Mutating a nanobody against a Devosia DUF2190 family protein

The surface covered by this nanobody lay on a DUF2190 family protein from Devosia, where a largely nonpolar loop bearing an aspartate ran into a strand, near a pair of glutamates. All structures and binding effects described here were computed, not measured.

Target sequence: MKNFLSSGATITLTSAGAKASGTPYVAGDLVGIAGHSALTNEPVVLHLIGEFELPKKTAEAWAIGATLYWDPATSVCTTTAGELKKIGNASVAALAADTAGIVRLSN

Starting nanobody: QVQLVESGGGLVQAGGSLRLSCAASGFTYHILTMAWYRQAPGKEREWVAAINRYGDTPKYADSVKGRFTISRDNAKNTVYLQMNSLKPEDTAVYYCYVRSRGPYWGQGTQVTVSA

A model of the two together, with the target as the first chain:
């Protein structure tokens, strides 16, 4: 294939601010996971594919396959869409008491 | 093979203390949440306390705040529940809960608080 560039599993952006490794980064309608820490105006590699353990909204239970949204104000994943960006789906169910869940990235 | 081994339950007088332990083994994926639930006779199982993967963010049900302390030792994959100022209404079977990729439950340990 002459038009293949990459798997698309990662992209690299210029970071708009300080970013900690392993945290979600919203770039338009894409939500990826920072592969390393980055300062403002540094390159940051975002993972767009895979399963990640991410913080879960307190007292929220997830069924397997539930659509999840990233809330940057509270730094948790939630099933409540509102105006939040989709980050993926729960690849495993989570109980209300769980502090984190397993998210398969999907936009 | 996944195993959860609970210990530390028993009979204690009101105002007393107990420390529950749950040792987890056989997990192929690392452990995320460790928690305690309890179930009194004729009631639904209820959450008591939970602690995150790093052991630095405990959470408690309102009924036990200030009396119970959850902690974990990640070198031993063991979660603890220090129960102080016990009341008769704390009488229940206490269940260890461990979240890895999926949920895992212990067999339960009886705690009985006499007046």
């Amino acid at each position: 294939m002459k038009n293949f560039l990459s798997s698309g599993a990662t992209i690299t952006l210029t970071s708009a601010g300080a970013k900690a490794s392993g945290t979600p980064y919203v770039a338009g309608d894409l939500v990826g996971i920072a592969g390393h820490s980055a300062l403002t105006n540094e390159p940051v590699v975002l993972h767009l594919i895979g399963e990640f353990e991410l913080p879960k909204k307190t007292a929220e239970a997830w069924a397997i396959g539930a659509t999840l949204y990233w809330d940057p104000a509270t730094s948790v994943c939630t099933t409540t869409a509102g105006e939040l960006k989709k980050i993926g789906n729960a690849s495993v169910a989570a109980l209300a008491a769980d502090t984190a869940g397993i998210v398969r990235l999907s936009n | 093979q996944v195993q959860l081994v609970e210990s530390g339950g028993g009979l204690v007088q009101a105002g007393g203390s107990l420390r529950l332990s749950c040792a987890a083994s056989g997990f192929t994926y690392h452990i995320l949440t460790m928690a305690w639930y309890r179930q009194a006779p004729g009631k639904e199982r209820e959450w008591v306390a939970a602690i995150n993967r790093y052991g630095d963010t405990p959470k408690y049900a309102d009924s036990v705040k200030g009396r119970f302390t959850i902690s974990r030792d990640n070198a031993k994959n063991t979660v603890y529940l220090q129960m102080n100022s016990l009341k008769p209404e704390d009488t229940a079977v206490y269940y260890c809960y461990v979240r890895s990729r999926g949920p895992y439950w212990g067999q339960g340990t009886q705690v009985t608080v006499s007046a």

Numbering runs sequentially along each chain, not by an antibody scheme. The target's loop spanned V92 to T99, while A100 to I102, E51 and E53 lay in strands. Each mutant was built from the best design so far, the working design, and compared with it.

The first mutant changed R to Q at position 101, in the binder's CDR3. The arginine had formed a salt bridge with target E51 and rested against V92 and I102. Predicted binding after this substitution was worse than that of the working design. No reliable pose emerged, but the shorter, neutral glutamine probably suited this acidic surface less well.

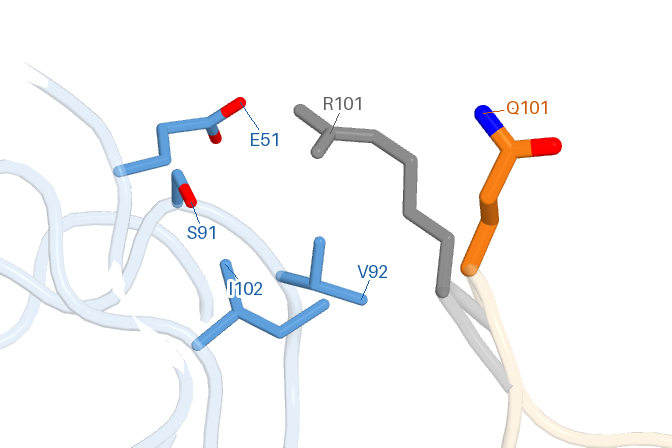
R to Q at position 101, overlaid on the earlier pose near target E51, V92 and I102, with the old side chain gray, the new one orange and target residues blue. Each close-up shows one of several predicted models, with close polar atoms joined by dashes; the text goes by what most predictions agree on, which may be fewer bonds.

Next came L to I at position 32, in CDR1, where leucine had leaned on target E53. With isoleucine, the binder was predicted to grip far better, and this became the working design. I32 reached target A100 as well as E53, and its backbone hydrogen-bonded to T99. Binder Y37 also gained a hydrogen bond to the backbone of target A97, although binder R53 and R101 lost their salt bridges. Closer seating against the target's loop may have outweighed those losses.

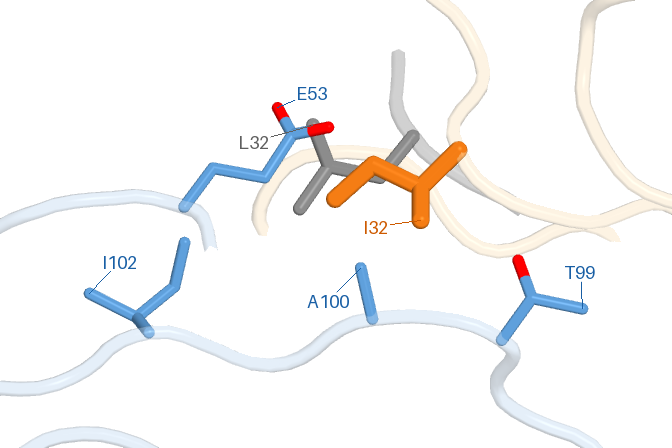
L to I at position 32, with target E53, T99, A100 and I102.

Binder R101, now only grazing target V92, was then changed from R to G. The modelled consequence was a large loss of binding, with no dependable pose. So faint a contact does not explain this, though removing a positive charge or loosening CDR3 could have mattered.

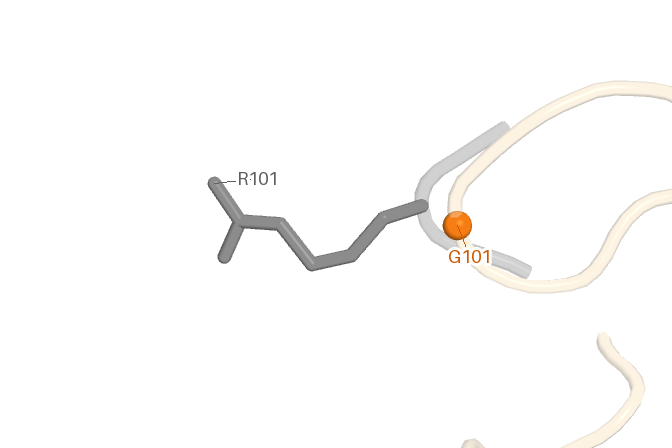
R to G at position 101, with no target residue close enough to draw.

Y to H at position 97 replaced a CDR3 tyrosine that lay against target L95, A97 and D98 and hydrogen-bonded to D98. In the prediction, this appeared to impair binding severely. The complex could not be modelled with confidence. Histidine plausibly lacked the reach to cover the nonpolar residues while also bonding to the aspartate.

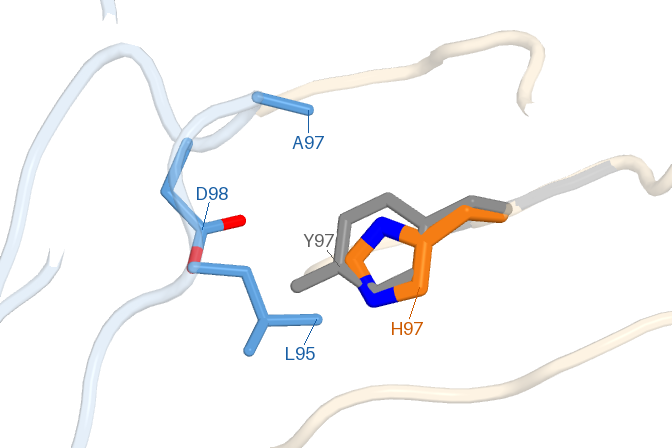
Y to H at position 97, overlaid on the earlier pose near target L95, A97 and D98.

P to Q at position 103 altered a CDR3 residue with no consistent target contact. The takeaway was that predicted binding improved, and the glutamine was kept. It hydrogen-bonded to the backbone of target A93 and lay against L95. An exposed loop backbone offers partners for an amide side chain, which likely made an idle position useful.

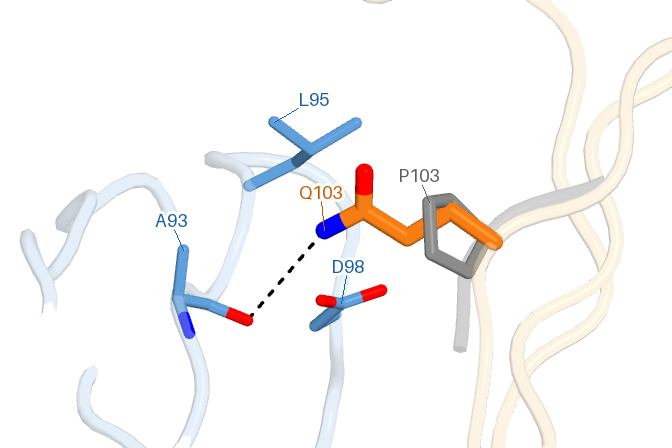
P to Q at position 103, with target A93, L95 and D98.

The following mutant combined Y to E at position 29, I to E at position 51 and R to K at position 99. Binder Y29 had hydrogen-bonded to target E53, and binder I51 had brushed T99. Binder R99 had rested on D98, formed a salt bridge with it and bonded to the backbone of A93. In silico, affinity fell far below that of the working design. No trustworthy pose was found. Adding negative charge near an acidic patch was a plausible cause, but no single substitution could be blamed.

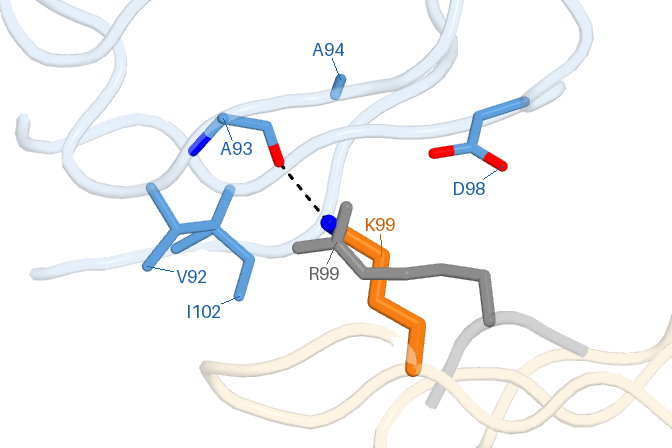
R to K at position 99, with target V92, A93, A94, D98 and I102.

Another mutant made Y to G at position 54 and K to H at position 59, both in CDR2, along with R to F at position 99. Binder Y54 had no steady contact, K59 touched target T58, and R99 held A93 and D98 as before. Predicted binding was better than that of the working design, so all three were carried forward. G54 stayed out of contact and H59 just brushed target T99, while F99 settled against target V92, D98 and G101. Binder R101 regained its salt bridge with target E51, but the hydrogen bonds from I32 and Y37 disappeared. A ring covering nonpolar surface may have compensated for the arginine's polar bonds, although its contribution was not isolated.

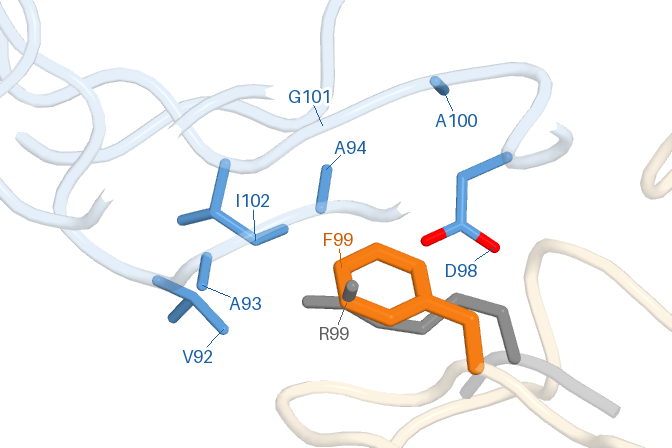
R to F at position 99, with target V92, A94, D98 and G101 among the residues drawn.

I to Q at position 51 changed a CDR2 residue that scarcely met target T99. With glutamine, the binder was expected to grip far worse. Q51 made no lasting contact, and despite small gains elsewhere, binder I32 left target A100 while T33 lost its hold on D98 and the T99 backbone. This isoleucine usually points into a nanobody's core, so it may have been supporting CDR1.

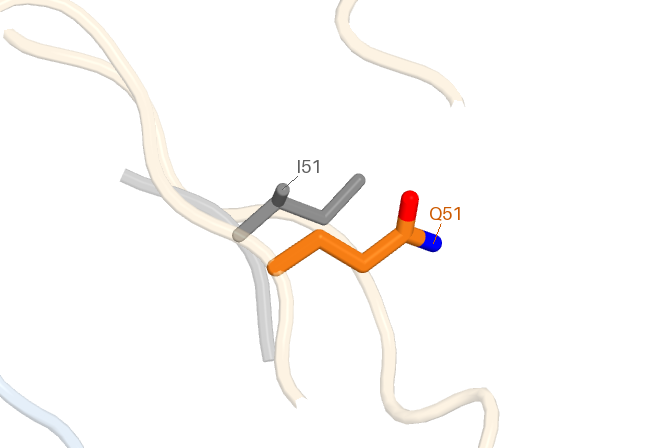
I to Q at position 51, with no target residue close enough to draw.

G to A at position 102 added a methyl group where CDR3 skimmed target V92. Computed binding held about level, and the working design kept its glycine. A102 had no steady contact, suggesting that the methyl found little to touch, and a new hydrogen bond from binder T33 to target D98 brought no evident benefit.

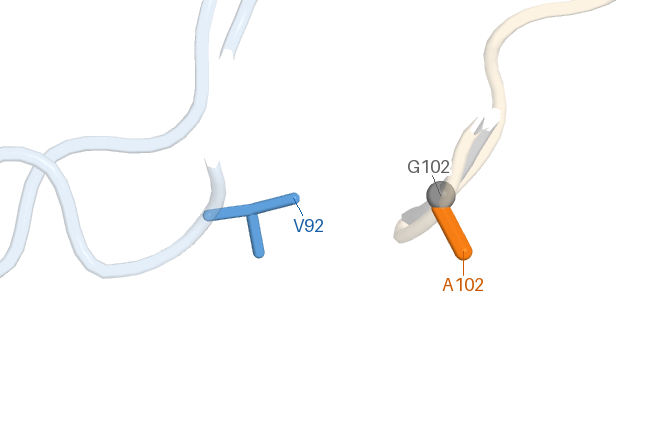
G to A at position 102, with target V92.

Then came I to L at position 32, P to I at position 58 and F to R at position 99 together. Binder I32 had touched target E53 and A100, P58 nothing consistently, and F99 the patch of V92, D98 and G101. The combination appeared to weaken modelled binding greatly. L32 touched only E53, I58 stayed clear of the target, and R99 restored its bonds to A93 and D98. Losing the aromatic cover or the proline's rigidity might have been responsible, but the effects could not be separated.

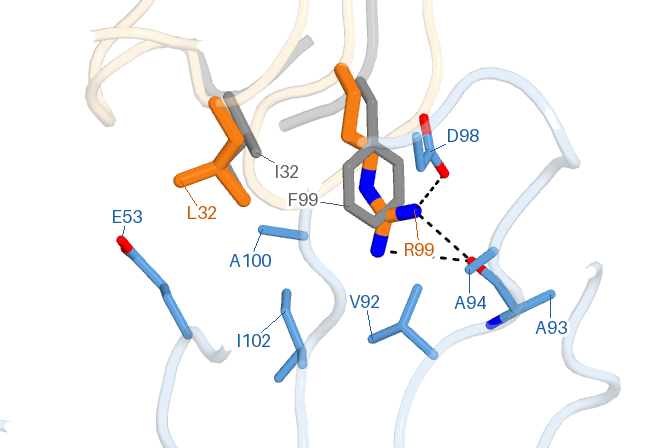
F to R at position 99 and I to L at position 32, with target E53, V92, D98 and A100 among the residues drawn.

Y to F at position 97 removed just the hydroxyl from the binder tyrosine, which lay on target L95 and D98 and hydrogen-bonded to D98. Here, predicted binding deteriorated sharply. The ring still touched both residues, but the hydrogen bond was gone. This was the clearest evidence that the aspartate needed a donor at this spot.

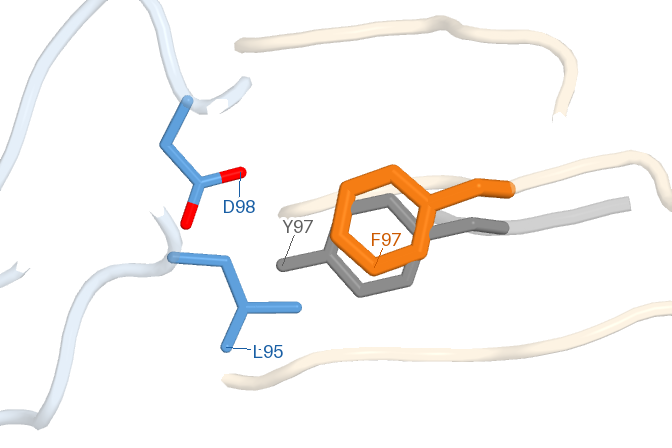
Y to F at position 97, with target L95 and D98.

Binder I51, still in marginal contact with target T99, was next changed from I to F. The variant's computed affinity declined steeply. F51 had no stable target contact, and binder I32 and T33 lost the same contacts as with glutamine. Since a polar residue and a bulky nonpolar one did similar damage, the position probably required isoleucine's shape as well as its hydrophobicity.

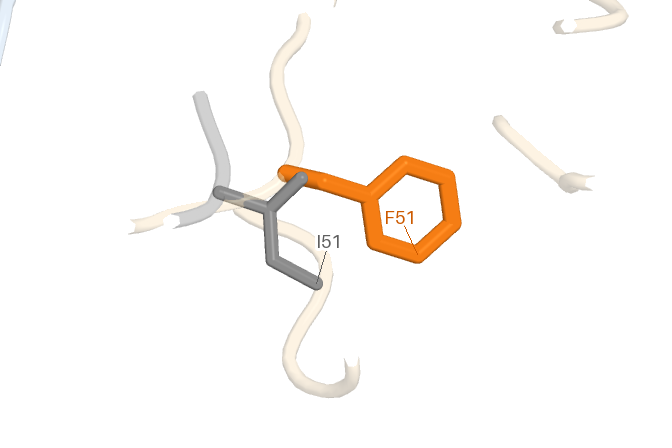
I to F at position 51, with no target residue close enough to draw.

I to L at position 32 was then made alone, replacing the side chain that rested on target E53 and A100. Predicted binding was better than that of the working design, and leucine was retained. It kept both contacts and restored the backbone hydrogen bond to target T99. Binder H30, F99 and R101 gained packing on target E53, A94 and I102 respectively, though Y29 lost its bond to E53. The earlier preference had reversed, presumably because the surrounding residues had changed. In both direct comparisons, the favored residue was the one that combined A100 contact with the T99 backbone bond.

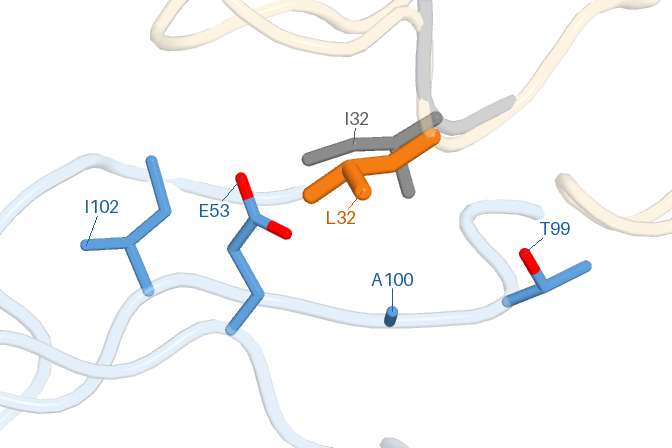
I to L at position 32, with target E53, T99, A100 and I102.

Y to N at position 97 put a small amide in place of the binder ring that covered target L95 and bonded to D98. With it, the binder was modelled to grip worse. N97 hardly reached either residue, and binder H30 lost target E53. Binder Q103 picked up a hydrogen bond to D98, which may explain why the penalty was milder than with histidine or phenylalanine.

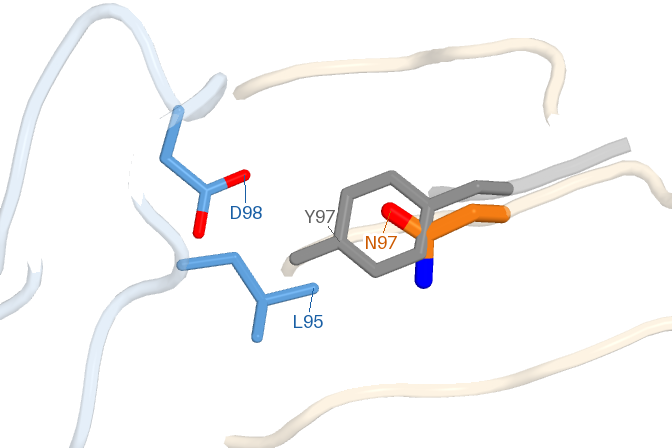
Y to N at position 97, with target L95 and D98.

A further mutant combined T to K at position 33, N to K at position 52 and Q to W at position 103. Binder T33 had touched target D98 and hydrogen-bonded to both the side chain and backbone of T99. N52 had rested on T99, and Q103 had engaged A93 and L95. The predicted consequence was much poorer binding, without a credible pose. Larger side chains may have crowded the target's loop, though their individual effects remained unknown.

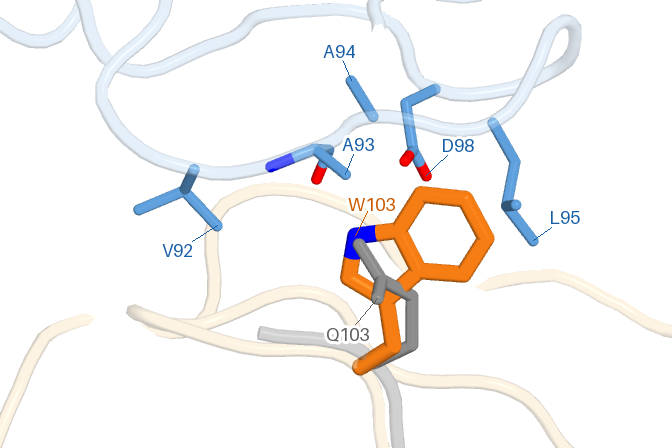
Q to W at position 103, overlaid on the earlier pose near target A93, L95 and D98.

N to D at position 52, R to A at position 101 and G to K at position 102 were also made together. Binder N52 had touched target T99, R101 had paired with E51 and lain on V92 and I102, and G102 had grazed V92. In the model, these appeared to impair binding heavily. D52 still touched T99, but A101 barely reached V92 and K102 found no steady partner. Binder L32 and F99 also lost some packing. The missing arginine fitted the earlier results at that position, although the other substitutions could have contributed.

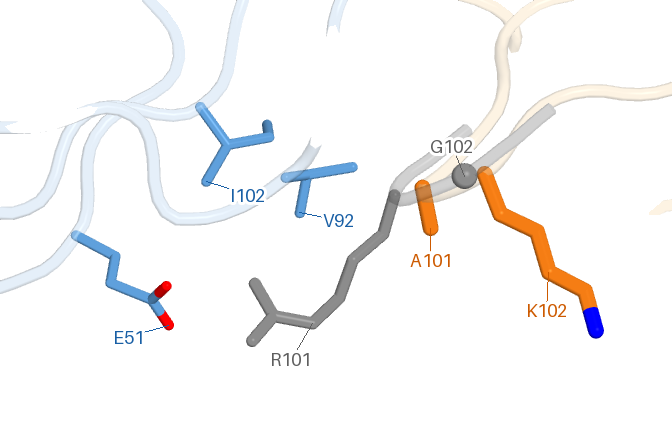
R to A at position 101 and G to K at position 102, with target E51, V92 and I102.

The best design overall was the one with leucine restored at position 32. It differed from the start by Y to G at position 54, K to H at position 59, R to F at position 99 and P to Q at position 103. It was predicted to bind far better than the starting nanobody, with a confidently modelled interface.

Final nanobody: QVQLVESGGGLVQAGGSLRLSCAASGFTYHILTMAWYRQAPGKEREWVAAINRGGDTPHYADSVKGRFTISRDNAKNTVYLQMNSLKPEDTAVYYCYVFSRGQYWGQGTQVTVSA

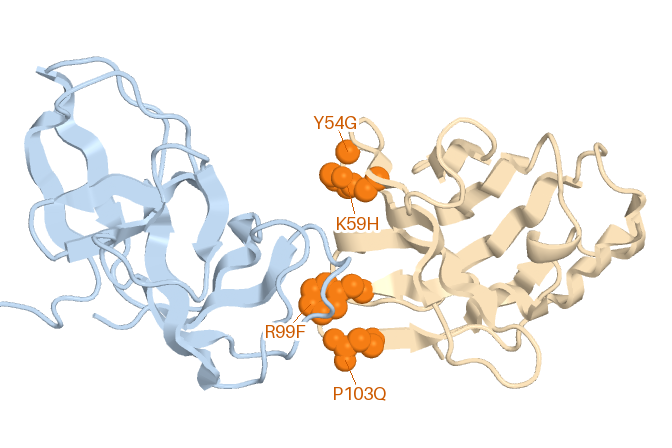
The whole final complex, with the target pale blue, the binder pale orange and side chains that differ from the start as orange spheres.

The predictions favored a binder that covered the target's loop with nonpolar surface while satisfying its polar groups. In CDR3, that meant tyrosine at position 97 to bond with target D98, glutamine at 103 for the A93 backbone, and arginine at 101 to reach E51. Phenylalanine at 99 suited the patch around target V92 and A94, though it was never tested alone. In CDR1, position 32 favored a branched aliphatic residue against target A100, with the better isomer depending on context, while T33 bonded to T99. Binder H30 and R53 engaged target E53, N52 touched T99, and framework W47 and W105 covered A97 and L95.

The predictions argued against replacing binder Y97 or R101, or disturbing I51 despite its minimal contact. More tentatively, since the evidence came from combined substitutions, they also discouraged added acidic residues and bulkier side chains at binder positions 33, 52 and 103.